Designing a nanobody against ClpS

The target is ClpS, the adapter protein of the ATP-dependent Clp protease. The site is mostly helical, with one strand and neighbouring loops, and it mixes nonpolar side chains with acidic and other polar ones.

Target sequence: MGLMNSATLPRADEDVDTRRAPETPWQTVVWNDPVNLMSYVTHVFRTYFGFSAQRAESLMLAVHHEGHAVVAEGAREQMELHVHAMHDYGLSATVRKAPE

Starting nanobody: QVQLQESGGGLVQAGGSLRLSCAASGNISSSDIMGWYRQAPGKEREFVAGITGRGIPVYADSVKGRFTISRDNAKNTVYLQMNSLKPEDTAVYYCAVHKRNPDGTGPGGSYWGQGTQVTVSS

Predicted structure:
């Protein structure tokens, strides 16, 4: 179940302006998890997102020390896809609107 | 800047199979994420399956074990093999391309096809 996007989904009567004008980006947030090793989290970030070793480690440390990290930003549907992927890897993740 | 055309939808009996295809053209890269979403009447569009540029498949729980996503980068085409279909799978299926910034920062763009109807009768 997803939140109704106000304007963006194509149909027979496409609304071009809303499809091409992202309002507030959505975020995929990965949350700290005491079960998963730090090296495993880094591995997932490198493997799935294709981040450099340095970027993946920086994000993993944010998850570990700050309790969470934003790992992606963009359209809600894409962020939901990432959440499903993180769950498949055994990580805790959610979608949220980016703060203004 | 990306055009998507779905095909392969139709009417099928429960337990049957269908294979959806989506051909992408325009400004598309093998690193872009491709996916399938569906919308049943009166419901919100929901994620079905996605596949990353590196070939990592991702599935919604409701379709795991029954659906398989794949892509052919040479043809810029994504496929959804749907087996063991249920009436609950009845929906318009939309193909999507999610553009990805090289460093993963900032919003990319998402492009959508027109949809193809899948109807599963009991």

Residues are numbered sequentially along each chain, not by an antibody scheme. All structures and binding outcomes here are computed, and none is measured.

At the start, the binder's CDR2 spans two helices of the target: T52 lies against target Y48, I56 against target T47 and Y48, and V58 against target H84 and A85. Target L81 meets binder I33 and F47, and target E77 meets binder Y37 and W112. Binder K64 forms a salt bridge with target D88. In CDR3, H98 rests on target Q78, and R100 hydrogen-bonds to the backbone of target F49. Every swap is made in the binder, and each mutant is built on and compared with the baseline, the best design so far.

Mutant 1. The swaps are T to K at position 52, H to Q at position 98 and G to L at position 104. Against the baseline, the predicted advantage lies heavily with the baseline. Binder T52 touches target Y48, H98 touches target Q78, and G104 in CDR3 grazes target F51, but the mutant finds no reliable placement. A long charged chain, a lost ring and a stiffer loop are all possible causes, and they cannot be separated here.

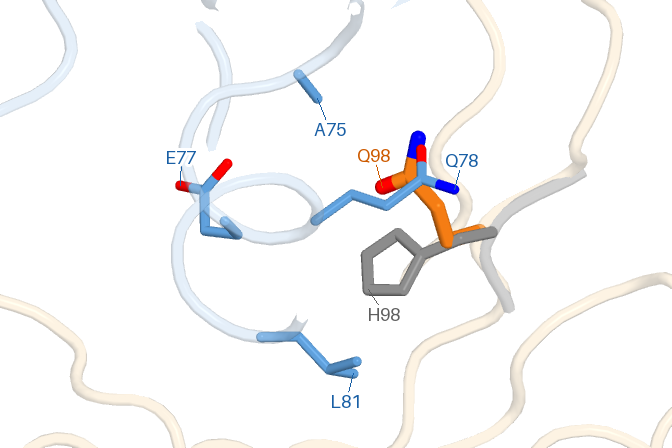
H to Q at position 98, overlaid on the earlier pose near target E77, Q78 and L81, with the old side chain gray, the new one orange and target residues blue. The close-ups each come from a single predicted structure, whose polar contacts are dashed; the discussion ignores those that don't recur across predictions.

Mutant 2. The swap is V to I at position 58. The predicted affinity it confers trails far behind that of the baseline. The valine nestles against target H84 and A85, whereas the isoleucine mutant has no dependable binding mode. Only a methylene group is added, which suggests that there is little spare room against this helix.

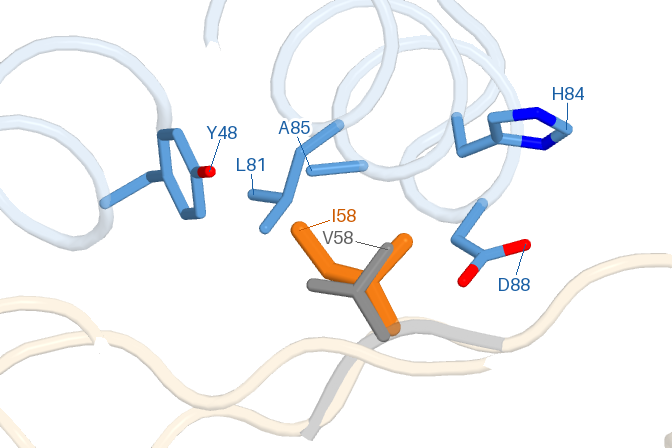
V to I at position 58, overlaid on the earlier pose near target H84 and A85.

Mutant 3. The swap is Y to W at position 111, in CDR3. Judged against the baseline, this mutant's modelled hold on the target is looser. Binder Y111 has no lasting contact with the target, and the mutant's position is uncertain, so contacts do not explain the loss.

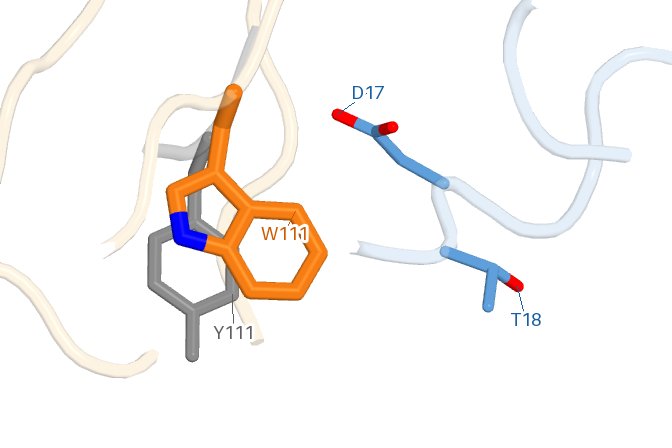
Y to W at position 111, with target D17 and T18.

Mutant 4. The swaps are T to L at position 52, R to K at position 100 and S to G at position 110. The binder bearing them is predicted to engage the target far less tightly than the baseline does. They affect the contact with target Y48, the hydrogen bond to target F49 and a faint touch on target A75, respectively, and no credible complex emerges. Leucine may crowd the tyrosine, or glycine may loosen CDR3, but no swap can be singled out.

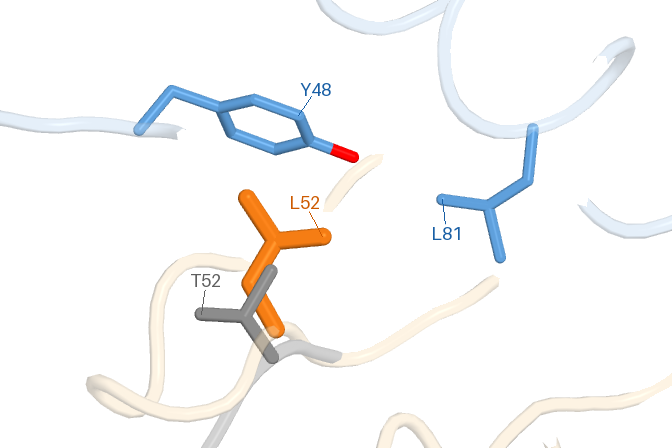
T to L at position 52, overlaid on the earlier pose near target Y48 and L81.

Mutant 5. The swap is Y to W at position 59, in CDR2. Predicted binding moves sharply downward. Binder Y59 only brushes target H84 and D88, yet with tryptophan the binder cannot be placed with confidence. Such slight contacts do not account for the drop, although the larger ring might disturb the neighbouring binder residue V58.

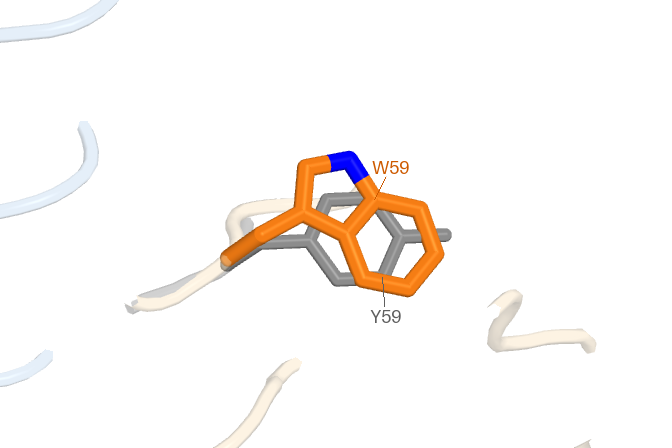
Y to W at position 59, overlaid on the earlier pose, with no target residue close enough to draw.

Mutant 6. The swap is T to W at position 52. In predicted binding, the baseline has a wide advantage. Threonine sits against target Y48, while the tryptophan mutant settles into no clear pose. Aromatic rings often pair well, but this space is probably too small for an indole. Because the swap stands alone, it also lends weight to the idea that the larger lysine and leucine fit poorly here.

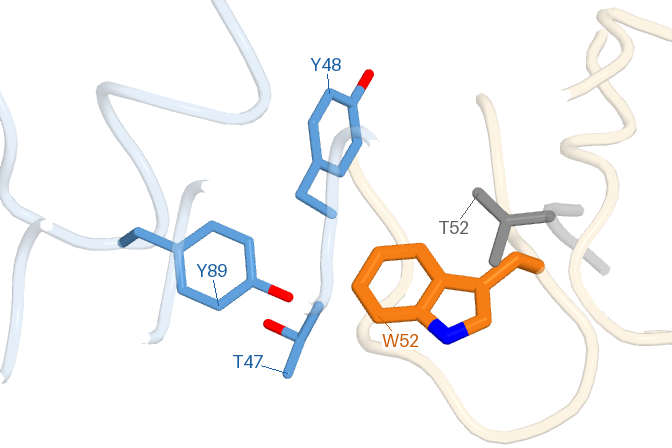
T to W at position 52, with target T47, Y48 and Y89.

Mutant 7. The swaps are T to N at position 52, V to T at position 58 and H to F at position 98. The predicted affinity they confer exceeds that of the baseline. Binder N52 keeps the contact with target Y48 and adds a hydrogen bond to its backbone, a task well suited to a short amide. Binder T58, nearly the shape of valine, still fits against target H84 and A85. Where histidine reached only target Q78, the phenylalanine ring also covers target A75 and E77, probably using the nonpolar parts of these residues.

The binder shifts as well. Its R54 now meets target G50 and its P107 meets target G74, while I33 leaves target L81 and R100 loses its bond to target F49. The credit belongs to the swaps as a group, and all three pass into the new baseline.

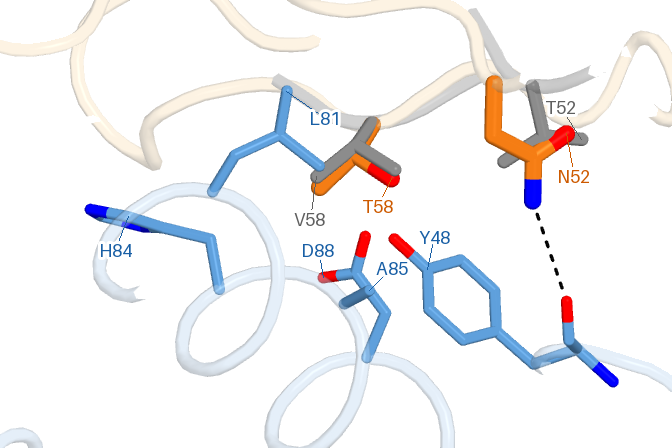
V to T at position 58 and T to N at position 52, with target Y48, H84 and A85.

Mutant 8. The swap is G to N at position 50 of the binder, in CDR2. Its modelled hold on the target is much looser than the baseline's. The glycine lies just within reach of target L81, and with asparagine no trustworthy pose is found. Having no side chain here may be what leaves room for the leucine, which would be a poor partner for an amide.

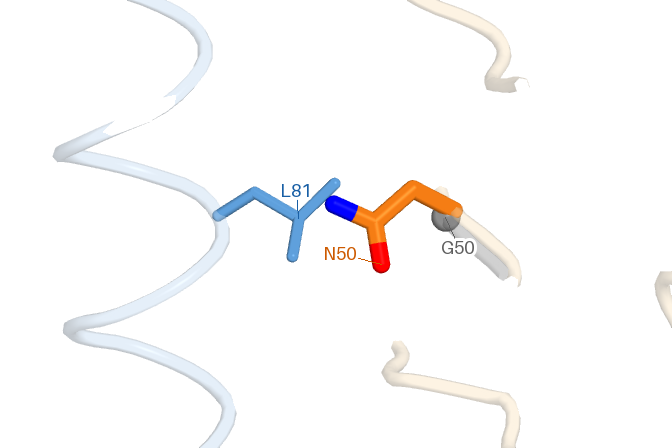
G to N at binder position 50, overlaid on the earlier pose near target L81.

Mutant 9. The swap is F to R at position 98. The binder bearing it is expected to engage the target much less tightly than the baseline does. The ring's contacts with target A75, E77 and Q78 give way to an ill-defined complex. Arginine might seem a natural partner for the glutamate, but a flexible charged chain apparently cannot replace a flat nonpolar face.

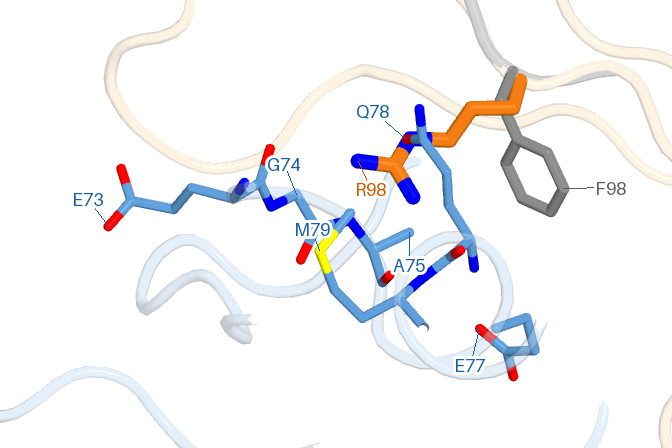
F to R at position 98, overlaid on the earlier pose near target A75, E77 and Q78.

Mutant 10. The swap is N to D at position 52. The direction of predicted binding is steeply downward. Asparagine both touches target Y48 and hydrogen-bonds to its backbone, whereas the aspartate mutant has no secure placement. The side chains are almost the same size, so chemistry is the likely cause: aspartate cannot donate a hydrogen bond to a backbone carbonyl, and its charge is costly to bury.

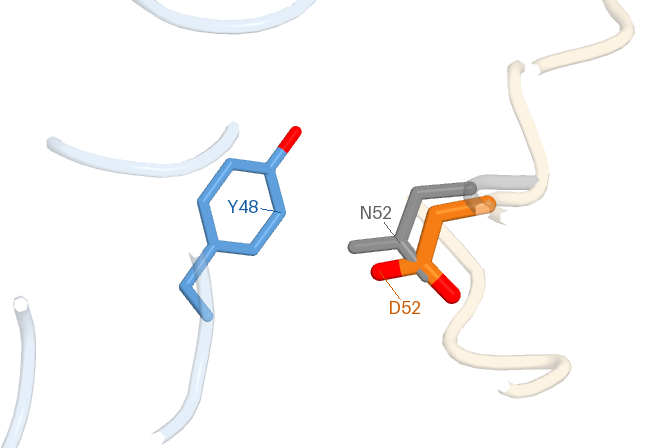
N to D at position 52, overlaid on the earlier pose near target Y48.

Mutant 11. The swap is I to V at position 33, in CDR1. Against the baseline, the predicted advantage goes to the mutant. In the baseline, isoleucine leans on target Q78. With valine the binder shifts, and this position again meets target L81. The shorter side chain plausibly lets two nonpolar surfaces settle together. Binder V33 joins the baseline.

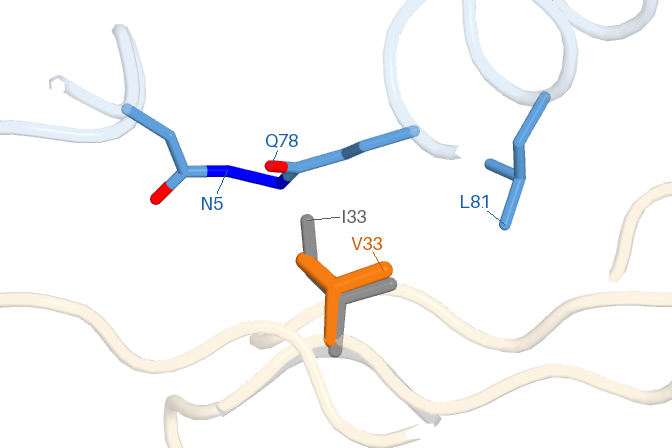
I to V at position 33, with the old binder overlaid on the new pose near target Q78 and L81.

Mutant 12. The swaps are M to G at position 34, I to V at position 56 and F to Y at position 98. The computed affinity they confer falls far short of the baseline's. Binder M34 scarcely reaches target L81, I56 lies on target T47 and Y48, and F98 covers target A75, E77 and Q78. The mutant yields no convincing pose. Position 34 usually supports a nanobody's core, so glycine may weaken the fold, but the shorter valine or the added hydroxyl could also be responsible.

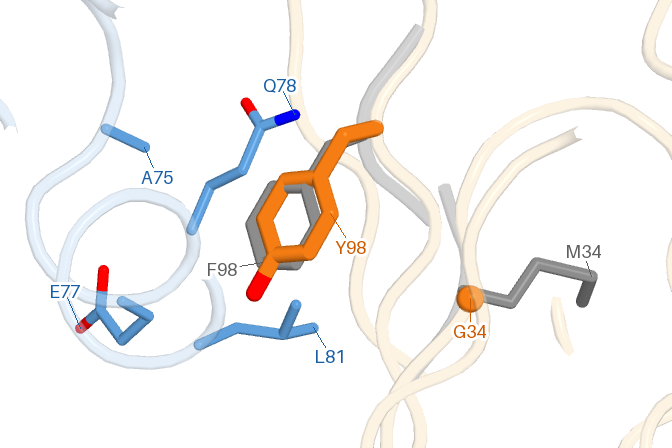
F to Y at position 98 and M to G at position 34, overlaid on the earlier pose near target A75, E77, Q78 and L81.

Mutant 13. The swap is G to S at position 108, in CDR3. Judged against the baseline, the predicted hold is far looser. The glycine makes no consistent contact with the target, and the mutant's placement is unresolved, so contacts offer no explanation. The loop may need a backbone shape that glycine adopts more easily.

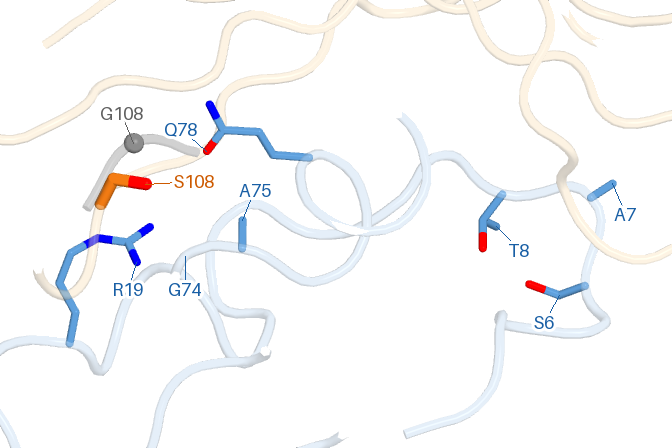
G to S at position 108, with target residues including G74, A75 and Q78.

Mutant 14. The swaps are T to Q at position 58, Y to G at position 59 and P to V at position 107. This binder is predicted to engage the target far less tightly than the baseline does. It also adopts a different pose. Position 58 leaves target H84 and A85, and its glutamine hydrogen-bonds to target N36 and the backbone of target L37 while resting on target Y40. Binder G59 grazes target L37, and V107 meets target P34 where proline had no stable partner. New hydrogen bonds on another surface do not seem to repay the loss of the original fit.

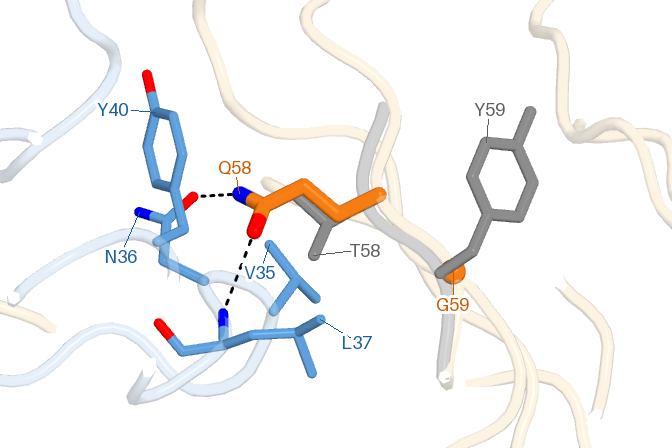
T to Q at position 58 and Y to G at position 59, with the old binder overlaid on the new pose near target N36, L37 and Y40.

Mutant 15. The swap is R to Q at position 100. Predicted binding moves upward. The arginine no longer has a regular partner on the target, and glutamine makes only a glancing contact with target Q78 as the pose adjusts. That contact hardly explains the gain, though removing a long, unpaired charged chain may help CDR3 settle. Binder Q100 enters the baseline.

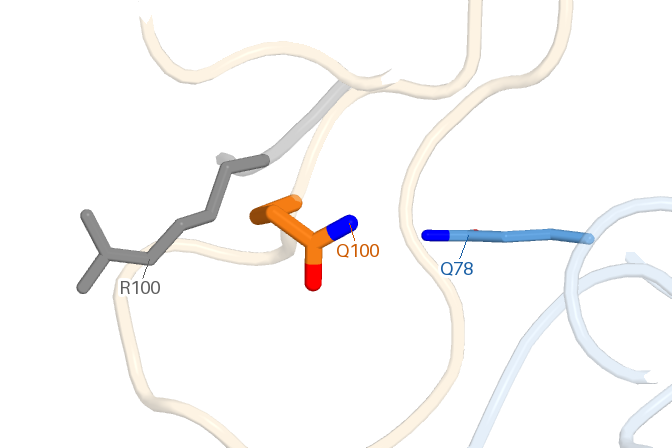
R to Q at position 100, with the old binder overlaid on the new pose near target Q78.

Mutant 16. The swaps are N to D at position 52, P to N at position 107 and G to P at position 109. The predicted advantage rests strongly with the baseline. Binder N107 lies against target E73, which proline only skimmed, and position 109 stays clear of the target. However, D52 loses both the hydrogen bond and the packing with target Y48. As the pose shifts, binder V33 parts from target L81, R54 from target G50 and I56 from target T47. Aspartate is a likely contributor, given mutant 10, but the CDR3 swaps may share the blame.

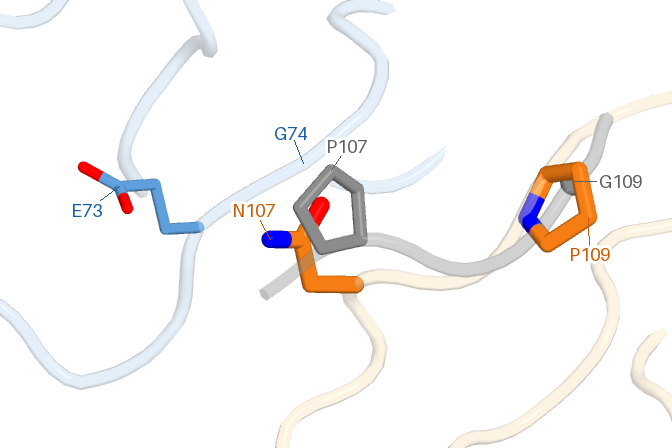
P to N at position 107 and G to P at position 109, with the old binder overlaid on the new pose near target E73 and G74.

The best design is mutant 15, which differs from the start by carrying V33, N52, T58, F98 and Q100. It is predicted to bind far better than the starting nanobody, with a confidently modelled interface.

Final nanobody: QVQLQESGGGLVQAGGSLRLSCAASGNISSSDVMGWYRQAPGKEREFVAGINGRGIPTYADSVKGRFTISRDNAKNTVYLQMNSLKPEDTAVYYCAVFKQNPDGTGPGGSYWGQGTQVTVSS

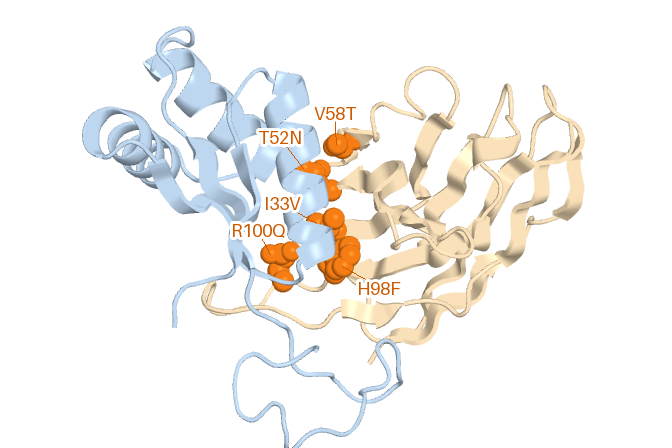
The whole final complex, with the target pale blue, the binder pale orange and the side chains that differ from the start as orange spheres.

For this target, the predictions favor compact side chains closely matched to the helices. At binder position 52 they favor a small neutral amide that can hydrogen-bond to the backbone of target Y48. Nearby, binder I56 covers target T47 and Y48, and R54 bonds to the backbone of target T47. Position 58 suits a small branched residue such as threonine against target H84 and A85. Target L81 is best met by valine at binder position 33, alongside binder F47, with glycine kept at binder position 50. Position 98 suits a nonpolar ring across target A75, E77 and Q78, and position 100 does better with glutamine than with arginine.

The binder's framework also carries the modelled interface: Y37, R45 and W112 gather around target E77, with R45 forming a salt bridge, and K64 pairs with target D88. The predictions argue against bulk or negative charge at binder position 52, a longer side chain at 58, arginine at 98 and asparagine at 50. They also favor leaving binder Y59, G108 and Y111 in place, even though these make little or no contact with the target.